The target is an amidohydrolase-related domain-containing protein from Thermoprotei. The site is a largely hydrophobic surface made up of a helix near the start of the chain, the strand that follows it and neighbouring loops.

Target sequence: MDDPRLVRLLEAAEDLGVPALVHIEEGPSLYYCHGVEALGEVLREHPDLRLVAHGPGWWRHISADPGVEAYPRGPVRAEGLVQELLRRHDNLYADISATSGLNALRRDPEHAYRFLLEFQDRVLFGTDFPCLSDSGQYGPDRSHLSLLLSLELPSSALRRILRENAERLIA

Starting minibinder, 65 residues: SFFFFPKKKPSKRARKVLKKLEDLLGDDEDVTYYAAEVKGYYILFVFLKDDDGKDDTFVLLPVKN

Here is the predicted structure of the unmutated complex.
């Protein structure tokens, strides 16, 4: 998150009024942004930037004790950096697409209900962002949709998460 | 920098975003661009290489086409 080139890119996105989706990785990677801990500083310094957090380095922090795993299992016993950052920064959004988002919700359905209800204005089902490789699309699939439907959220919250938040963000 | 453009022409807004980013970052050898069109959105991918010349970070900038 503190690469000067990344900061310039995010400043440009802010100035252009275009949201930026950033993939956050859990450890060293050739492709991905690192350092979820620095995200709060970036958001504070760039209040007009709309930033969408994504990736296993982001979603593992839905609990306070992520350990060393990219896809932690078991219940969310205590809230982590994900909830803290979402509450603190109005310009932060979270994309539940791909395996990391599915894991974060599926690991604890009772927590997933409360989480999605609280953050119903800031969570994206995904806007069908493609994978850059030819291996496929990182967007949500039937498993994500089935999970969301099984939680029995109010219809307004589900509509926001499935479509309206993304449409407002990109408009 | 190297681009793959979608078959459909990007919108005026999408071209403006791309032009601004090319002006800002276009001379940097460590920055690579790729573009795709998905369901009416023009999605710009920006890759930033690390000090070893490998892609380290990417950002997606979705623009309604």
């Amino acid at each position: 998150m503190d690469d000067p080139r990344l900061v310039r890119l995010l400043e440009a996105a802010e100035d252009l009024g275009v949201p930026a989706l950033v993939h956050i990785e859990e450890g060293p990677s050739l492709y991905y942004c690192h350092g979820v801990e620095a995200l709060g500083e970036v958001l504070r310094e760039h209040p007009d930037l709309r930033l969408v957090a994504h990736g296993p380095g982001w979603w593992r922090h839905i609990s306070a004790d992520p350990g060393v795993e990219a896809y932690p299992r078991g219940p969310v016993r205590a809230e982590g950096l994900v909830q803290e950052l979402l509450r603190r920064h109005d310009n932060l959004y979270a994309d539940i697409s791909a395996t990391s988002g599915l894991n974060a919700l599926r690991r604890d359905p009772e927590h997933a209900y409360r989480f999605l209800l609280e953050f119903q204005d800031r969570v994206l089902f995904g806007t069908d962002f493609p994978c850059l490789s030819d291996s496929g699309q990182y967007g949500p699939d039937r498993s994500h949709l089935s999970l969301l439907l099984s939680l029995e959220l109010p219809s307004s919250a589900l509509r926001r998460i499935l479509r309206e938040n993304a449409e407002r963000l990109i408009a | 920098s190297f681009f793959f453009f979608p078959k459909k022409k990007p919108s005026k807004r999408a071209r403006k975003v791309l032009k601004k980013l090319e002006d800002l970052l276009g001379d940097d050898e460590d920055v690579t661009y790729y573009a795709a069109e998905v369901k009416g959105y023009y999605i710009l991918f920006v890759f930033l290489k690390d000090d070893d010349g490998k892609d380290d970070t990417f950002v997606l900038l979705p623009v309604k086409n």

All structures and binding outcomes here come from prediction, and none has been measured. At the start, binder Leu60 forms a backbone hydrogen bond with target Leu21, the binder's helix leans on target Leu16, and its sheet covers target Leu9 and the loop around Pro130. Each mutant is compared with the best design so far, called the parent sequence.

The first mutant is Leu25Phe, in the binder's helix, where the leucine has no consistent contact with the target. The substitution is predicted to make it bind better. Phe25 rests against target Arg5 and Leu9, so the larger ring probably spans a gap between the two helices. It joins the parent sequence.

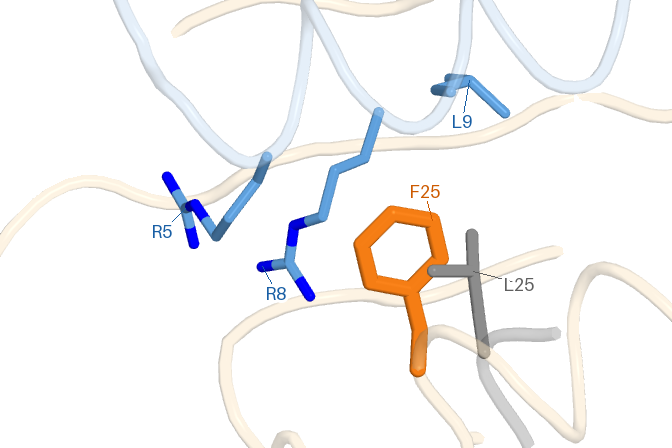
Leu25Phe, with the old side chain gray, the new one orange, and target Arg5, Arg8 and Leu9 blue. Each close-up shows one of several predicted models, with close polar atoms joined by dashes; the discussion ignores those that don't recur across predictions.

Lys49Val/Leu61Phe changes the second and third strands, where Lys49 has a backbone hydrogen bond to target Arg5 and Leu61 sits against target Ala20. Following these substitutions, the binder is expected to bind more weakly, and both are dropped. Val49 bonds through its backbone to target Tyr32, Phe61 meets target Pro19, Leu21 and Ile170, and binder Val63 loses target Val18. The third strand may have shifted, though either substitution could be responsible.

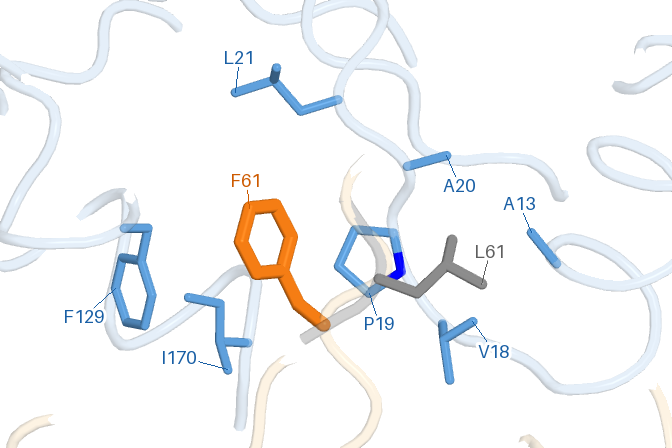
Leu61Phe with target residues including Pro19, Ala20, Leu21 and Ile170.

In Phe25Trp/Phe45Thr, the first phenylalanine touches target Arg5 and Leu9, while the other, on the second strand, touches target Pro130 and Cys131. Once the pair is made, the modelled interaction is undermined, so the parent sequence stands. Trp25 adds target Arg8 to its contacts, but Thr45 only grazes target Leu132. Lost aromatic cover over that loop is a plausible cause, although the tryptophan may contribute.

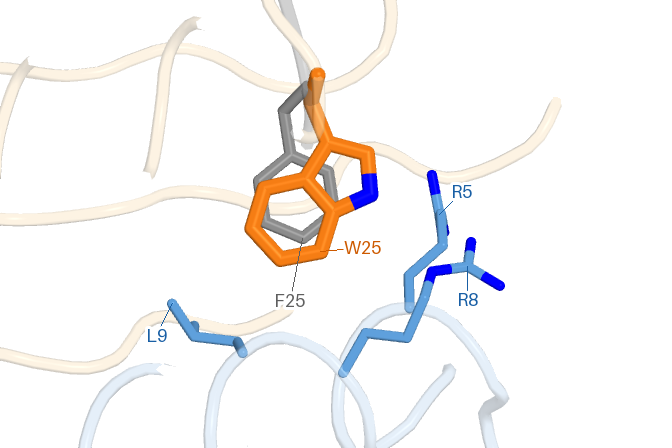
Phe25Trp beside target Arg5, Arg8 and Leu9.

Lys39Arg replaces a loop lysine that forms a salt bridge with target Asp128. The mutant is predicted to bind about the same and is not kept. Arginine makes the same bridge, suggesting that either positive side chain serves.

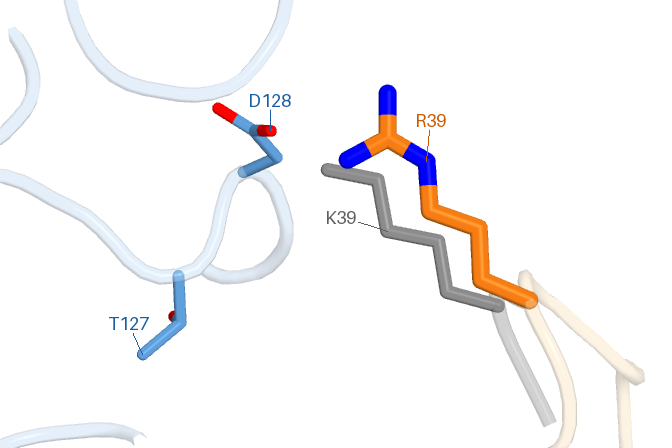
Lys39Arg beside target Thr127 and Asp128.

Leu48Lys puts a charge on the second strand, where the leucine lies against target Arg5 and Leu6. Following this substitution, computed binding is about as strong as before, and Leu48 stays. The lysine forms a salt bridge with target Asp3 but sits close to the positive Arg5, while the binder's helix trades contacts with target Leu16 for Arg8 and Leu9. The gains and losses may simply cancel.

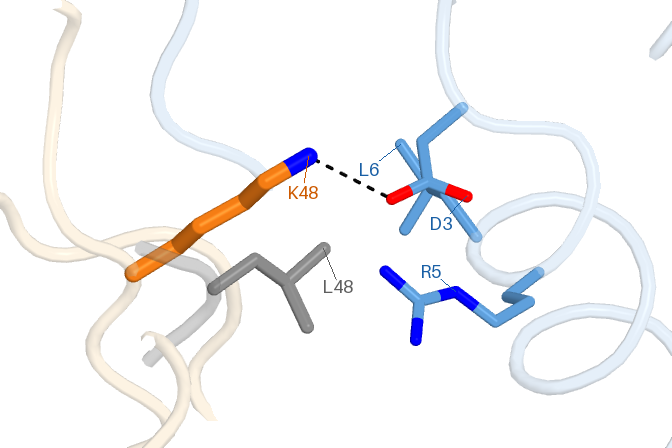
Leu48Lys with target Asp3, Arg5 and Leu6.

Val17Gln/Asp30Tyr/Leu60Met alters a helix valine touching target Leu16, a loop aspartate brushing target Arg5, and a strand leucine contacting target Leu21 and Phe129. Once all three are made, the predicted interaction remains much as in the parent sequence, which is retained. Gln17 hydrogen-bonds to the backbone of target Leu16, and Tyr30 stays peripheral. Met60 keeps both the packing and the backbone bond with target Leu21, which may explain the tolerance.

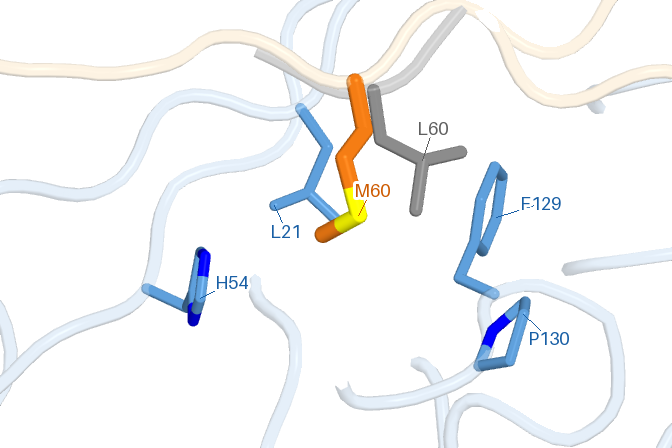
Leu60Met with target Leu21, His54, Phe129 and Pro130.

Leu61Trp enlarges the third-strand residue facing target Ala20. It is predicted to make the binder bind worse and is discarded. The indole reaches target Leu9, Ala13, Val18 and Pro19, but binder Val63 again loses Val18. Both aromatics tried at position 61 come with that loss, so extra bulk here probably displaces the end of the strand. Touching more residues need not mean a better fit.

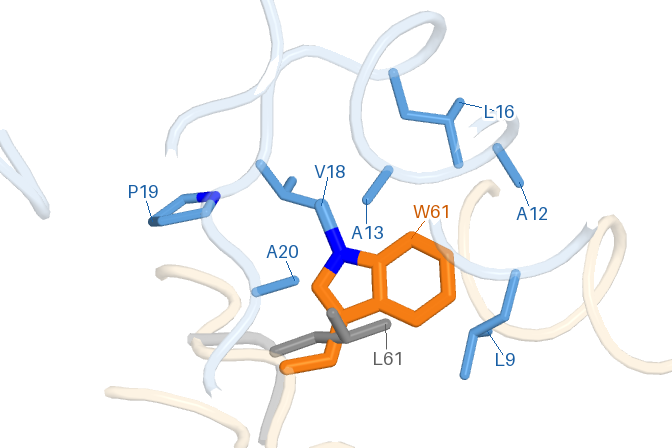
Leu61Trp with target residues including Leu9, Ala13, Val18, Pro19 and Ala20.

Leu21Phe/Lys64Gln changes two lightly engaged binder residues: Leu21 on the helix, near target Leu9, and Lys64 on the third strand, near target Ile170 and Ala171. Following the pair, modelled binding is weaker, and neither is kept. Phe21 contacts target Leu9, Ala12 and Leu16, while Gln64 still skims Ile170. These contacts do not explain the decline, though crowding between the helices is possible.

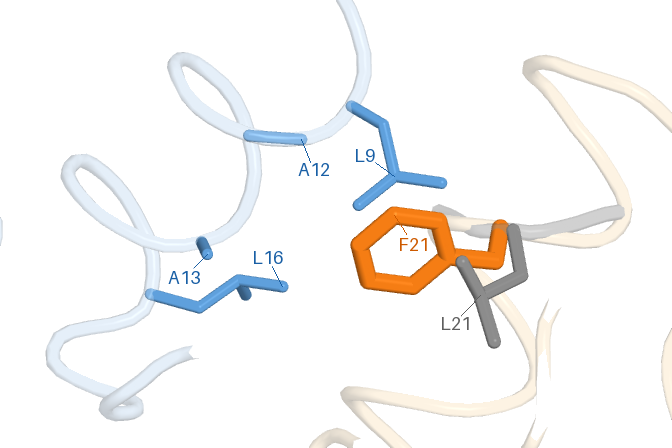
Leu21Phe with target Leu9, Ala12, Ala13 and Leu16.

Lys20Arg/Ala36Arg replaces a helix lysine lying across target Ala12 and Leu16, and a first-strand alanine with no regular contact. Together they are predicted to make it bind better, and both enter the parent sequence. Arg20 keeps the packing and adds a salt bridge with target Asp15, while Arg36 reaches target Pro130. Arginine's length likely lets it cover a hydrophobic patch and still reach the acid beside it, but the credit cannot be divided.

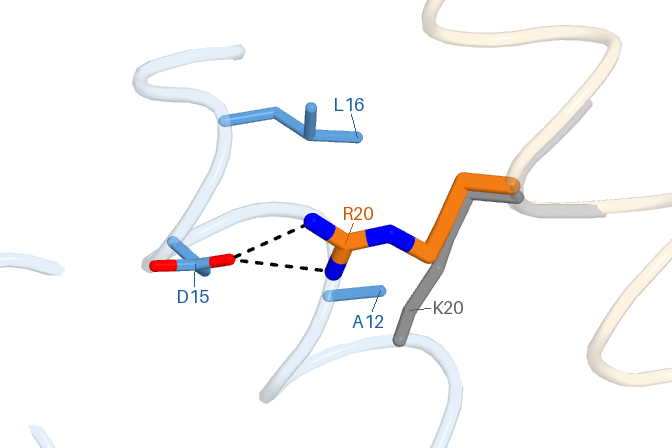
Lys20Arg beside target Ala12, Asp15 and Leu16.

In Asp55Val/Phe58Ser, the loop aspartate has no lasting target contact, while Phe58 on the third strand touches target His23 and His54 and pairs with the His23 backbone. Once these substitutions are made, the computed interaction is strengthened, and both are carried forward. Ser58 keeps only the backbone bond, and Val55 remains unengaged. Binder Leu24 and Thr57 gain target Arg8 and Leu6 respectively, while binder Leu60 loses its packing against target Leu21. Removing the ring may let the binder settle differently, though the lost charge could also matter.

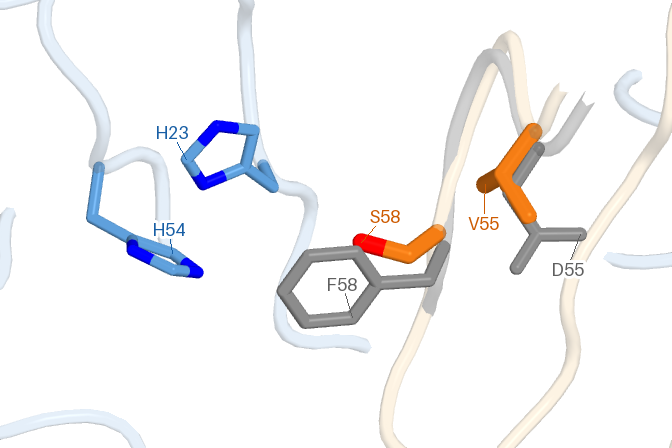
Phe58Ser and Asp55Val with target His23 and His54.

Arg20Leu/Leu24Phe alters the helix, where Arg20 contacts target Ala12, Asp15 and Leu16, and Leu24 touches target Arg8. The pair is predicted to make it bind far worse and is rejected. Leu20 holds only target Leu16, while Phe24 covers Arg8 and Ala12. Losing the Asp15 salt bridge is a likely cost, but the bulkier residue at position 24 may share the blame.

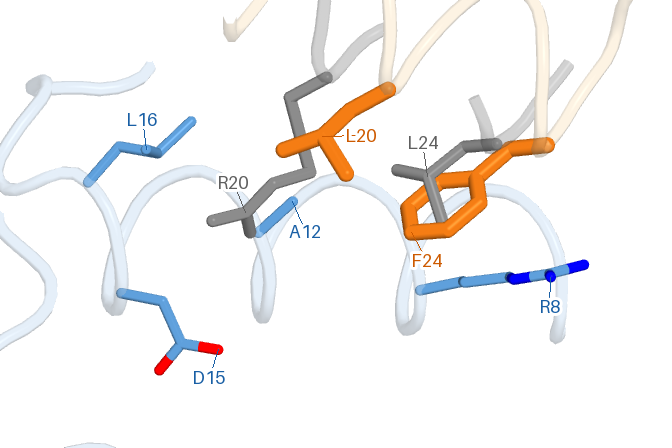
Arg20Leu and Leu24Phe with target Arg8, Ala12, Asp15 and Leu16.

Leu21Gln makes a binder helix position polar where the leucine only grazes target Leu9. Following this substitution, the binder is expected to bind much more weakly, so leucine stays. Gln21 grazes the same residue, and the direct contacts offer no explanation. With the phenylalanine mutant also faring worse, one inference is that leucine's size and hydrophobicity help seat the binder's own helix.

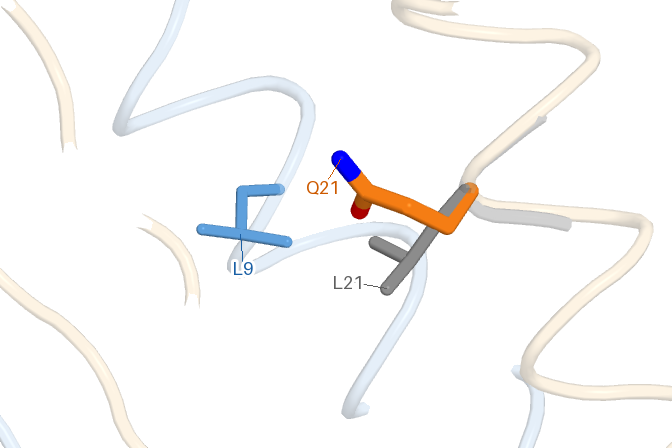
Leu21Gln beside target Leu9.

Tyr33Met/Asp56Leu/Thr57His changes a first-strand tyrosine with no consistent target contact and two third-strand residues. Asp56 hydrogen-bonds to target Tyr32 but lies near the like charge of target Asp3, and Thr57 touches target Leu6. Once all three are made, the predicted interaction is strengthened, giving a new parent sequence. His57 contacts target Asp3, Leu6 and Tyr32, Leu56 is marginal, Met33 stays unengaged, and binder Leu60 regains its packing against target Leu21. Relief of charge repulsion and the broader histidine contact are both plausible causes.

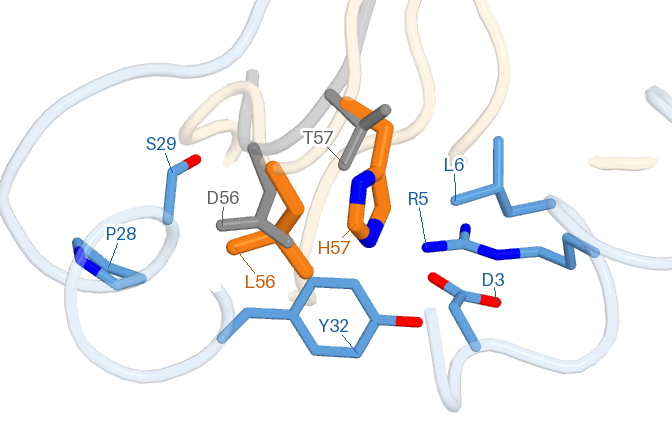
Thr57His and Asp56Leu with target residues including Asp3, Leu6 and Tyr32.

Val63Phe enlarges the third-strand residue resting on target Val18. It makes little difference to predicted binding, and valine stays. The ring still touches Val18, but binder Arg13 loses its hydrogen bonds to the backbone of target Leu16 and Gly17, and binder Leu60 loses packing with target Leu21. The added bulk seems to buy nothing overall.

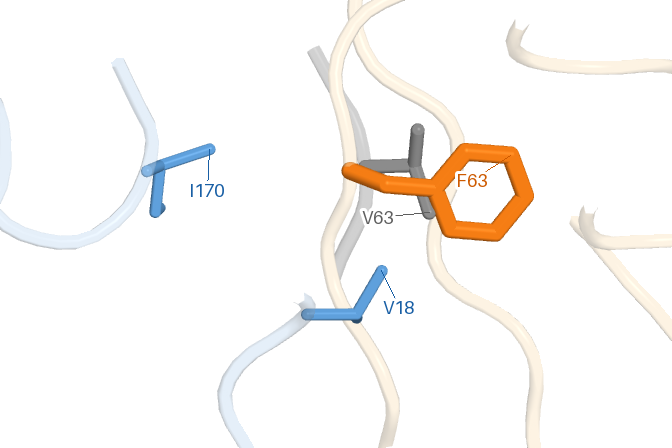
Val63Phe with target Val18 and Ile170.

Val17Tyr/Val63Tyr replaces the valines touching target Leu16 and Val18 respectively. Following the pair, modelled binding is far weaker, and neither is adopted. Both tyrosines contact target Val18 and Tyr17 keeps Leu16, but binder Arg13 loses its backbone partners and binder Lys16 leaves target Leu16. Since Val63Phe loses the same Arg13 bonds without an evident penalty, the likelier causes are Tyr17 wedging the helix away or the added hydroxyl at position 63.

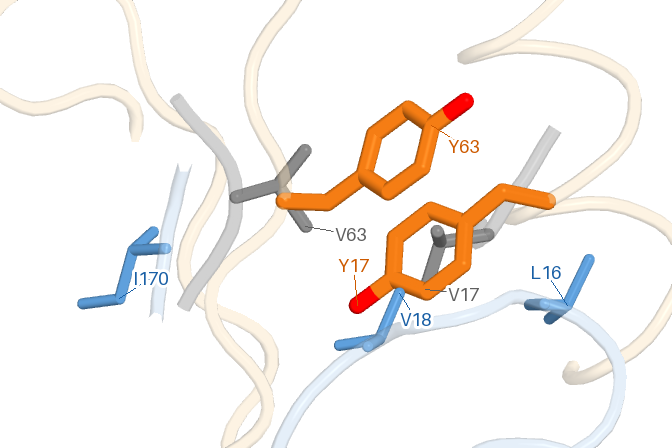
Val17Tyr and Val63Tyr with target Leu16, Val18 and Ile170.

Phe25Leu/Lys54Pro removes the ring lying on target Arg5 and Leu9, along with a loop lysine that skims target Pro28. Once these are made, the computed interaction is undermined, and the parent sequence stands. Leu25 reaches only target Arg5, while Pro54 meets target Tyr31. The lost Leu9 contact fits the earlier gain from Leu25Phe alone, although proline may have its own cost.

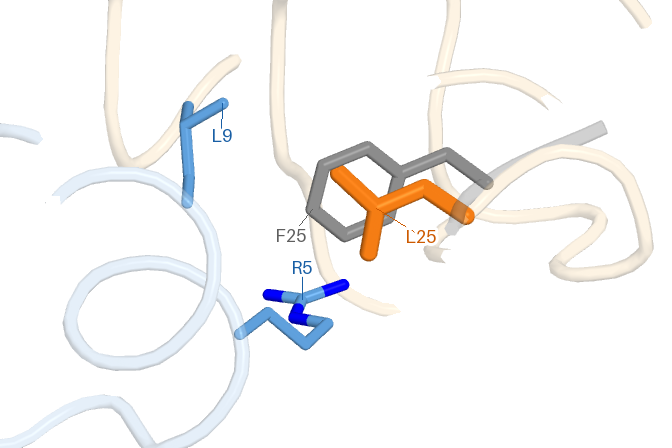
Phe25Leu beside target Arg5 and Leu9.

The best design overall is therefore the one produced by Tyr33Met/Asp56Leu/Thr57His, which also carries Lys20Arg/Leu25Phe/Ala36Arg/Asp55Val/Phe58Ser. It is predicted to bind far better than the start, with a confidently modelled interface.

Final sequence: SFFFFPKKKPSKRARKVLKRLEDLFGDDEDVTMYAREVKGYYILFVFLKDDDGKVLHSVLLPVKN

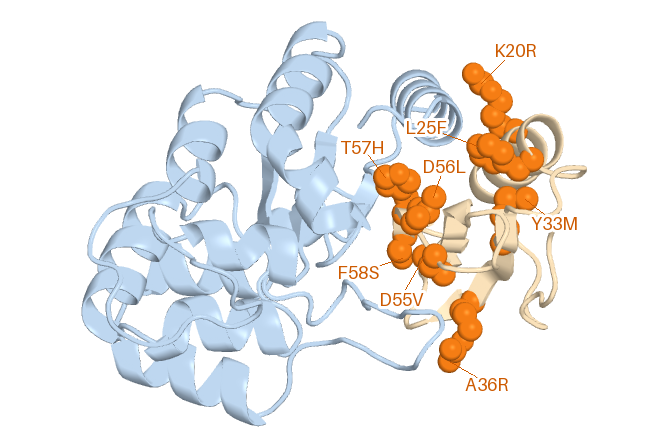
The final complex, with the target pale blue, the binder pale orange and side chains that differ from the start as orange spheres.

For this target, the predictions favor a binder that pairs a strand with the target's strand and lays a helix along its helix. Binder positions 58 and 60 supply backbone bonds to target His23 and Leu21, and serine suffices at 58. Around them, binder Val59, Leu61, Pro62 and Val63 provide moderately sized hydrophobic surfaces, while Val38, Ile43 and Phe45 cover the target loop at Pro130 and Leu132. On the binder's helix, the best-supported gain is phenylalanine at 25, reaching target Leu9. Arginine at 20, beside target Asp15, and a neutral residue at 56 with histidine at 57, near target Asp3, are also favored, though only tested alongside other substitutions.

The predictions argue for keeping leucine at binder positions 21 and 61, and against glutamine at 21 or tryptophan at 61. Combined mutants also caution against aromatics at 17, 21 and 24, replacing Arg20 with leucine, and shrinking Phe45. Extra bulk appears useful where it closes a gap, and tends to be neutral or harmful where the surfaces already meet.